Client: What chemical problem does this site pose?

Consultant: The target, a ferritin-like domain-containing protein from Actinomycetota, presents helices where greasy side chains lie among amides and acids. A nanobody has to cover the former while leaving the latter with water or polar partners. Nothing here is measured: structures and effects on binding are all model predictions.

Client: The target sequence is: MASRRHLYDIFNQFLRLARTAKLQYEQHLTDIDHEPAQSILANIINEENQHIQWLVTGIEDAGGIPAADHYDTVNPEVFEHMMRANYDLESQIVSEYELHLEEIWDPQLRALAEVILKQARSHKEEFRGLLEDFGTDELMDETG

The starting nanobody, numbered sequentially rather than by an antibody scheme, is: EVQLVESGGGLVQAGGSLRLSCVASGIIVENSLLAWYRQPPGNERDWVATIILDRRTYADSVKGRFTVSRDNAKNTLYLQMNSLEPEDTATYYCWDFNNRIWGQGTLVTVSS

Co-folded model of the target and the binder:
Amino acid sequence: MASRRHLYDIFNQFLRLARTAKLQYEQHLTDIDHEPAQSILANIINEENQHIQWLVTGIEDAGGIPAADHYDTVNPEVFEHMMRANYDLESQIVSEYELHLEEIWDPQLRALAEVILKQARSHKEEFRGLLEDFGTDELMDETG
Amino acid sequence: EVQLVESGGGLVQAGGSLRLSCVASGIIVENSLLAWYRQPPGNERDWVATIILDRRTYADSVKGRFTVSRDNAKNTLYLQMNSLEPEDTATYYCWDFNNRIWGQGTLVTVSS
């Protein structure tokens, strides 16, 4: 079982990823003009805001200090590359949660992590769907 | 103001069933991490069940007997308790994770 300090360190990794996702998706949202993708990104951003709130509360409850920083975002010019970057980031988020899930002994924090993981998997599939729709049939070059 | 109000406790025979309710205001139950805890007489509060979105988890001692659920239209959390045992006697509390708010509790007494 993870110590309390180890648990707050795990959750700060999760928090940094959530902050990175929010920032990256916000930057992409401002750069695209495809209304369905804008709606998907806006919804995912709302869920990332909720994840950030939950993670901050969980870290504080564990006696830690929530991280305020984030990792580098990836902001390409081409719509398809944006969605690829977003898919990759959600894949990293899924991997981090899967790696640590069994170490989260606290029942409230474990339930929280499981929900975020499920939503991250759903985000990943949303970006996969956008890649498939725009890369195969409907996608024209969306960059200026 | 966040407020949680439990109801539905009472005296029940061993083997019986009871459903507890927790009516919430100031939060949206659908989006909240909510939990049931219980405090047996003379003991500390023990975790019973958690619900967040479609995820439901339970303490080993109540698995298969208790079910947590919610009604989003009524902004209400439920705990269905089946096959009750005298060891289930406790004051039951609902709890909101984000605001760290407890309800007032509802007493469940299971007689043998």
């Amino acid at each position: 079982m993870a110590s309390r300090r180890h648990l707050y360190d795990i959750f700060n990794q999760f928090l940094r990823l959530a902050r990175t996702a929010k920032l990256q998706y916000e930057q992409h949202l401002t750069d695209i003009d495809h209304e369905p993708a804008q709606s998907i990104l806006a919804n995912i951003i709302n869920e990332e805001n909720q994840h950030i709130q939950w993670l901050v509360t969980g870290i504080e409850d564990a006696g830690g200090i929530p991280a305020a920083d984030h990792y580098d975002t990836v902001n390409p010019e081409v719509f398809e590359h944006m969605m690829r970057a977003n898919y990759d980031l959600e894949s990293q988020i899924v991997s981090e949660y899967e790696l640590h899930l069994e170490e989260i002994w606290d029942p409230q924090l474990r339930a929280l992590a499981e929900v975020i993981l499920k939503q991250a998997r759903s985000h990943k599939e949303e970006f996969r769907g956008l890649l498939e729709d725009f890369g195969t049939d409907e996608l024209m070059d969306e960059t200026g | 103001e966040v407020q949680l109000v439990e109801s539905g406790g009472g005296l029940v025979q061993a083997g019986g069933s009871l459903r507890l309710s927790c009516v919430a205001s100031g939060i949206i139950v659908e989006n909240s991490l909510l939990a049931w805890y219980r405090q047996p007489p003379g003991n500390e509060r023990d975790w019973v069940a958690t619900i967040i979105l479609d995820r439901r988890t339970y303490a080993d001692s109540v698995k298969g007997r208790f079910t947590v659920s919610r009604d989003n239209a009524k902004n209400t959390l439920y705990l269905q308790m089946n096959s009750l045992e005298p060891e289930d006697t406790a004051t039951y509390y609902c709890w909101d994770f984000n605001n760290r708010i407890w309800g007032q509790g509802t007493l469940v007494t299971v007689s043998s």

What does L33R do in CDR1?

Consultant: It ranks far worse, so the starting design remains the parent. The binder's Leu33 lies against the target's Gln108 and Leu112, whereas arginine yields no reliable pose. A long, charged side chain probably suits that greasy neighbour poorly.

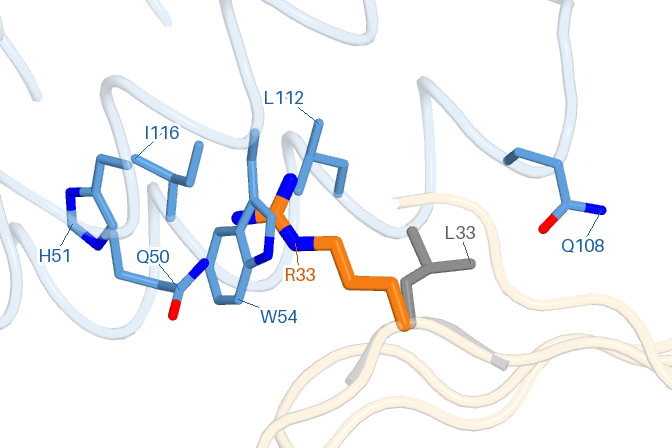
L33R laid onto the parent's pose near target Trp54, Gln108 and Leu112, with the old side chain gray, the new orange and target residues blue. Each close-up shows one of several predicted models, with close polar atoms joined by dashes; the discussion ignores those that don't recur across predictions.

Client: And F97Y, in CDR3?

Consultant: A large predicted loss, and the parent stays. The binder's Phe97 rests against target Thr57, Leu109 and Leu112, but the tyrosine candidate cannot be placed with confidence. The added hydroxyl may lack room or a hydrogen-bond partner.

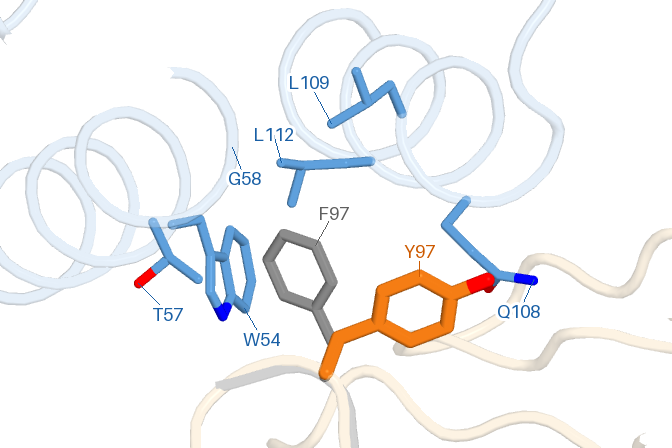
F97Y laid onto the parent's pose near target Thr57, Leu109 and Leu112.

Client: What about N98Q, next door?

Consultant: This candidate ranks far better and becomes the parent. The binder's Asn98 only grazes the target, while Gln98 lies against target Gln53 and hydrogen-bonds to target Thr57. Binder Phe97 also picks up target Trp54. The extra methylene seems to bring the amide within reach.

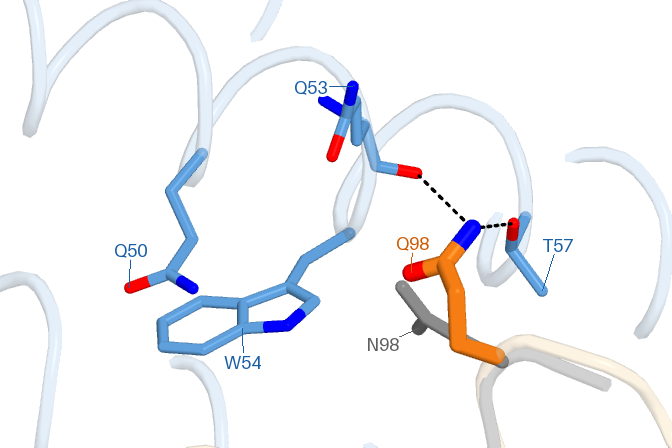
N98Q with target Gln53, Trp54 and Thr57.

Client: How does T57V fare in the binder's CDR2?

Consultant: There is no predicted change, so it is not kept. Threonine has no steady partner, while valine meets target Pro107 and Ala111. Losses elsewhere may offset that, including the salt bridge from binder Asp54 to target Lys118.

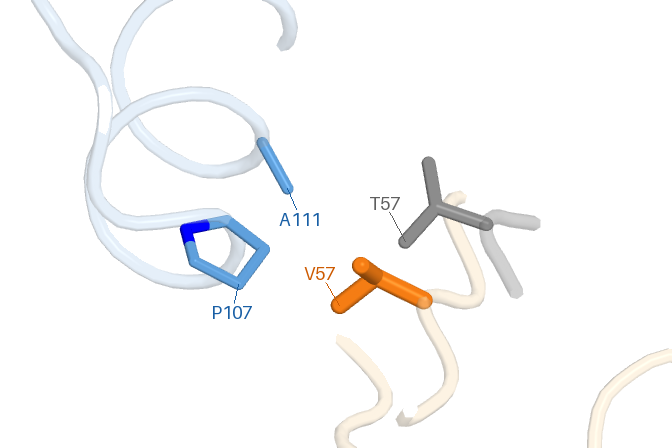
Binder T57V with target Pro107 and Ala111.

Client: Suppose L33K, T50Y and F97Q come together?

Consultant: They rank far worse and are dropped. No trustworthy pose emerges. Charge or polarity replaces two hydrophobic side chains, and a bulky ring replaces binder Thr50, which hydrogen-bonds to target Gln108. Any of these could be responsible.

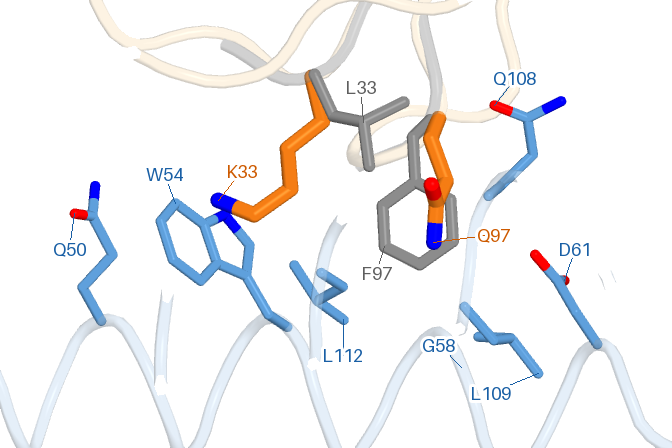
F97Q and L33K laid onto the parent's pose near target Trp54, Gln108, Leu109 and Leu112.

Client: What happens with L33F?

Consultant: It ranks level with the parent, which stays. The ring keeps leucine's partners, target Gln108 and Leu112, and adds Trp54. However, binder Phe97 loses target Leu109 and Leu112, so contact seems to be redistributed without net benefit.

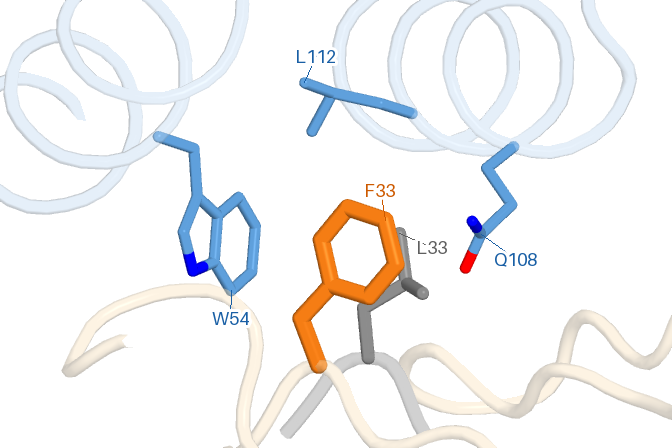
L33F with target Trp54, Gln108 and Leu112.

Client: And L33E?

Consultant: The predicted loss is large, and the mutation is discarded. Leucine's contacts give way to an uncertain pose. Since arginine fares similarly, the likely trouble is burying either charge beside target Leu112.

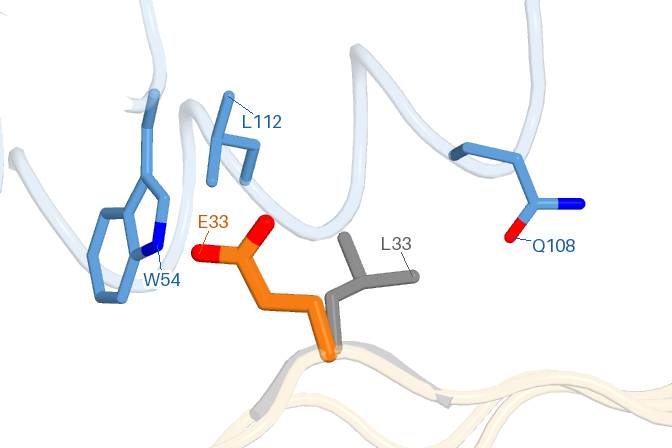
L33E laid onto the parent's pose near target Trp54, Gln108 and Leu112.

Client: How about I52L, Q98S and R100L together?

Consultant: That candidate ranks far worse, leaving the parent in place. It has no dependable pose. It reshapes binder Ile52, which touches target Trp54, Ala111 and Val115, shortens Gln98, and removes the charge that pairs Arg100 with target Glu60 and Asp61. Their effects cannot be separated.

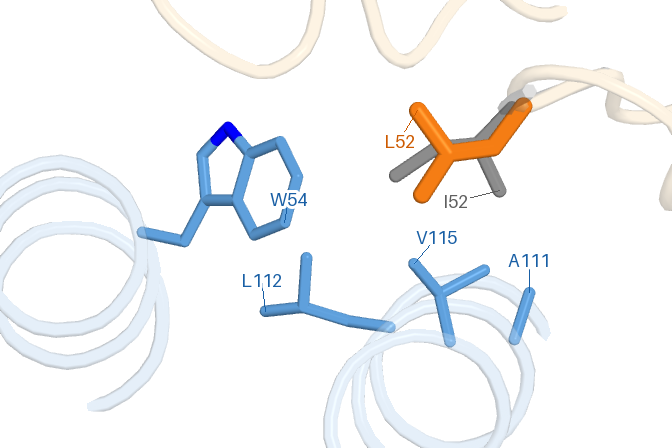
I52L laid onto the parent's pose near target Trp54, Ala111, Leu112 and Val115.

Client: What of A35L, T50P and L53A?

Consultant: They bring a large predicted loss and are not adopted. The pose is again unreliable. Binder position 35 gains bulk near target Gln108, proline removes the hydroxyl facing that glutamine, and alanine offers target Val115 less surface than leucine. Each is a plausible cause.

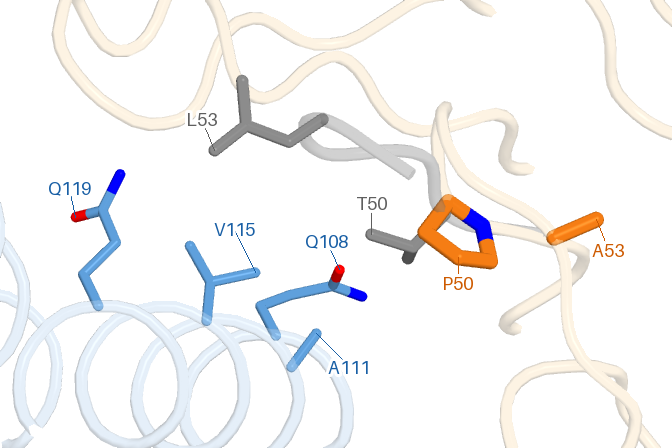
T50P and L53A laid onto the parent's pose near target Gln108, Ala111 and Val115.

Client: What if L33F comes with R55K and W95H?

Consultant: The combination ranks better and is the new parent. Binder Phe33 adds target Trp54. Lys55 keeps arginine's salt bridge to target Glu114 and its contact with Val115, and also lies along Glu114. His95 only brushes target Gln108, which tryptophan leans against. L33F alone is neutral, so the others probably contribute, but no single mutation can take the credit.

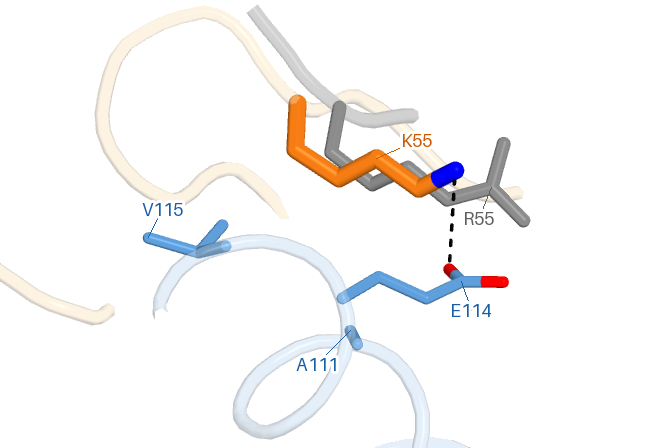
R55K with target Ala111, Glu114 and Val115.

Client: What does A35T do in CDR1?

Consultant: The ranking is essentially unchanged, and so is the parent. Alanine hardly reaches target Gln108, whereas threonine hydrogen-bonds to it. Binder Tyr37 also gains a bond to that glutamine while Trp47 loses one, suggesting that partners are largely being exchanged.

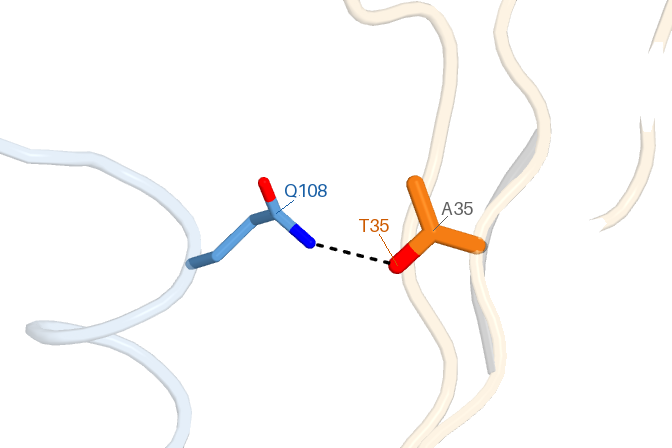
A35T with target Gln108.

Client: And T57V on the present parent?

Consultant: It gives a predicted gain and is carried forward. The binder's threonine only skims target Ala111, while valine settles against it, swapping a hydroxyl for a methyl beside a nonpolar residue. Binder Lys55 also reaches Ala111, and Tyr37 regains its bond to target Gln108. Given its earlier neutral result, the benefit appears to depend on the surrounding residues.

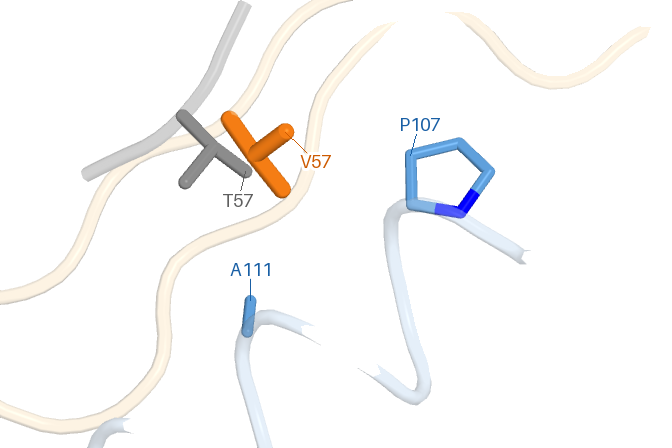
Binder T57V beside target Pro107 and Ala111.

Client: How does F97L compare?

Consultant: It ranks far worse, so phenylalanine stays. The ring lies against target Trp54, Thr57 and Gly58, whereas leucine makes only glancing contacts. Together with the tyrosine result, this suggests a need for a flat, wholly nonpolar ring.

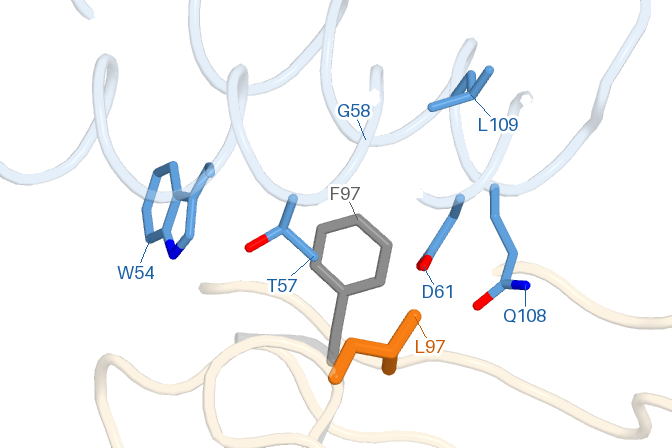
F97L with target Trp54, Thr57, Gly58 and Asp61.

Client: What about I52L, V57T and Q98P?

Consultant: A large predicted loss, so the parent holds. Binder Leu52 misses isoleucine's contacts with target Ala111 and Leu112, threonine loosens the contact with Ala111, and Pro98 loses target Gln53. Binder Trp47 also lets go of target Gln108. V57T undoes a gain, but the others' shares are unknown.

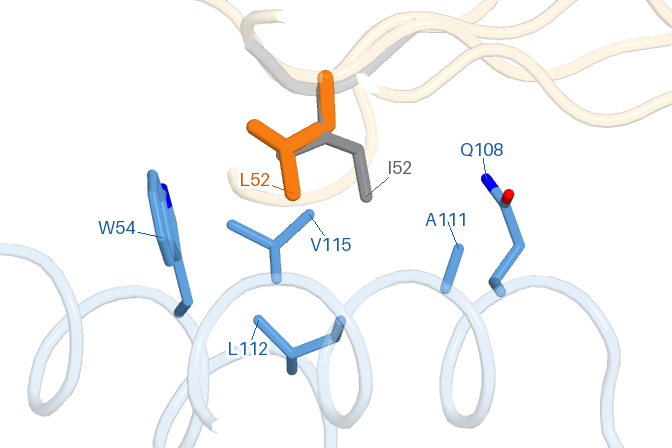
I52L with target Trp54, Ala111, Leu112 and Val115.

Client: And F33M?

Consultant: It ranks about even and is not taken up. Methionine keeps target Leu112 and trades Trp54 for Gln108. Apparently this position needs hydrophobic bulk but not necessarily a ring.

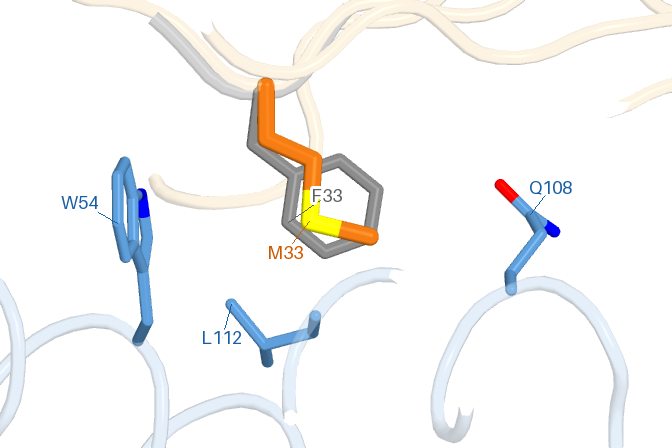
F33M with target Trp54, Gln108 and Leu112.

Client: What does L53Q do in CDR2?

Consultant: It ranks worse, and leucine is retained. Both side chains touch target Val115, so the contacts alone do not explain the loss. An amide may simply be a poorer match for valine.

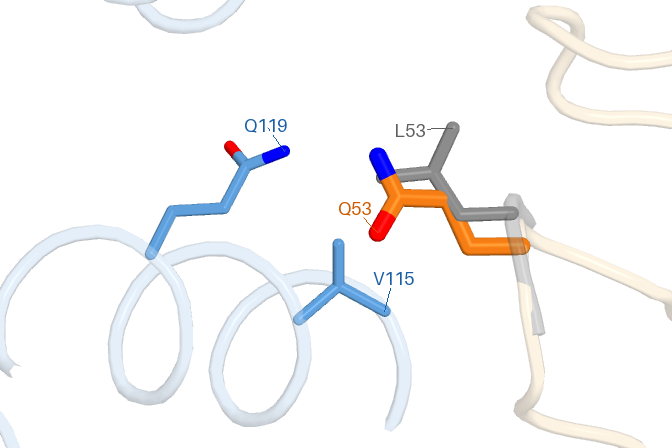
Binder L53Q with target Val115 and Gln119.

Client: Which design is best overall?

Consultant: The one carrying L33F, R55K, T57V, W95H and N98Q. It ranks far better than the start and has a confidently predicted interface.

Its sequence is: EVQLVESGGGLVQAGGSLRLSCVASGIIVENSFLAWYRQPPGNERDWVATIILDKRVYADSVKGRFTVSRDNAKNTLYLQMNSLEPEDTATYYCHDFQNRIWGQGTLVTVSS

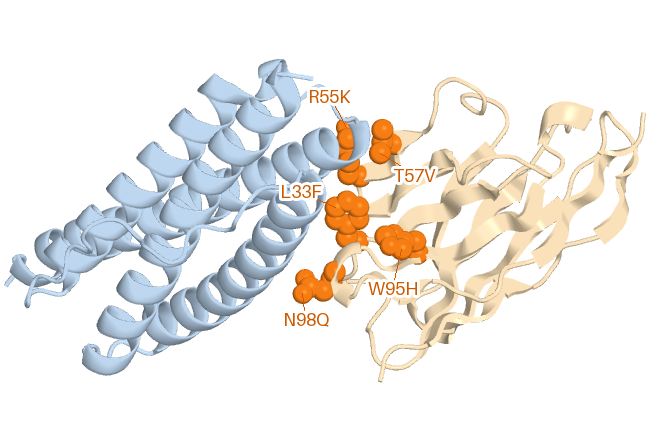
The final complex, with the target pale blue, the binder pale orange and side chains that differ from the start as orange spheres.

Client: So what does this target want from a binder?

Consultant: The predictions favor a hydrophobic centre over target Trp54, Ala111, Leu112 and Val115. On the binder, that means phenylalanine at 97, phenylalanine, leucine or methionine at 33, leucine at 53 and, in the final setting, valine at 57. Ile52 spans this patch, though it is never varied alone.

Around that centre they favor polar side chains with enough reach, above all binder Gln98 beside target Gln53 and Trp54. The best design also has Tyr37, Trp47 and Thr50 hydrogen-bonding to target Gln108, Lys55 paired with target Glu114, and Arg100 with target Glu60 and Asp61, although their individual worth is untested.

They argue against charge at binder position 33, tyrosine or leucine at 97, and glutamine at 53. An added contact is not enough for a predicted gain, since others may be lost in exchange.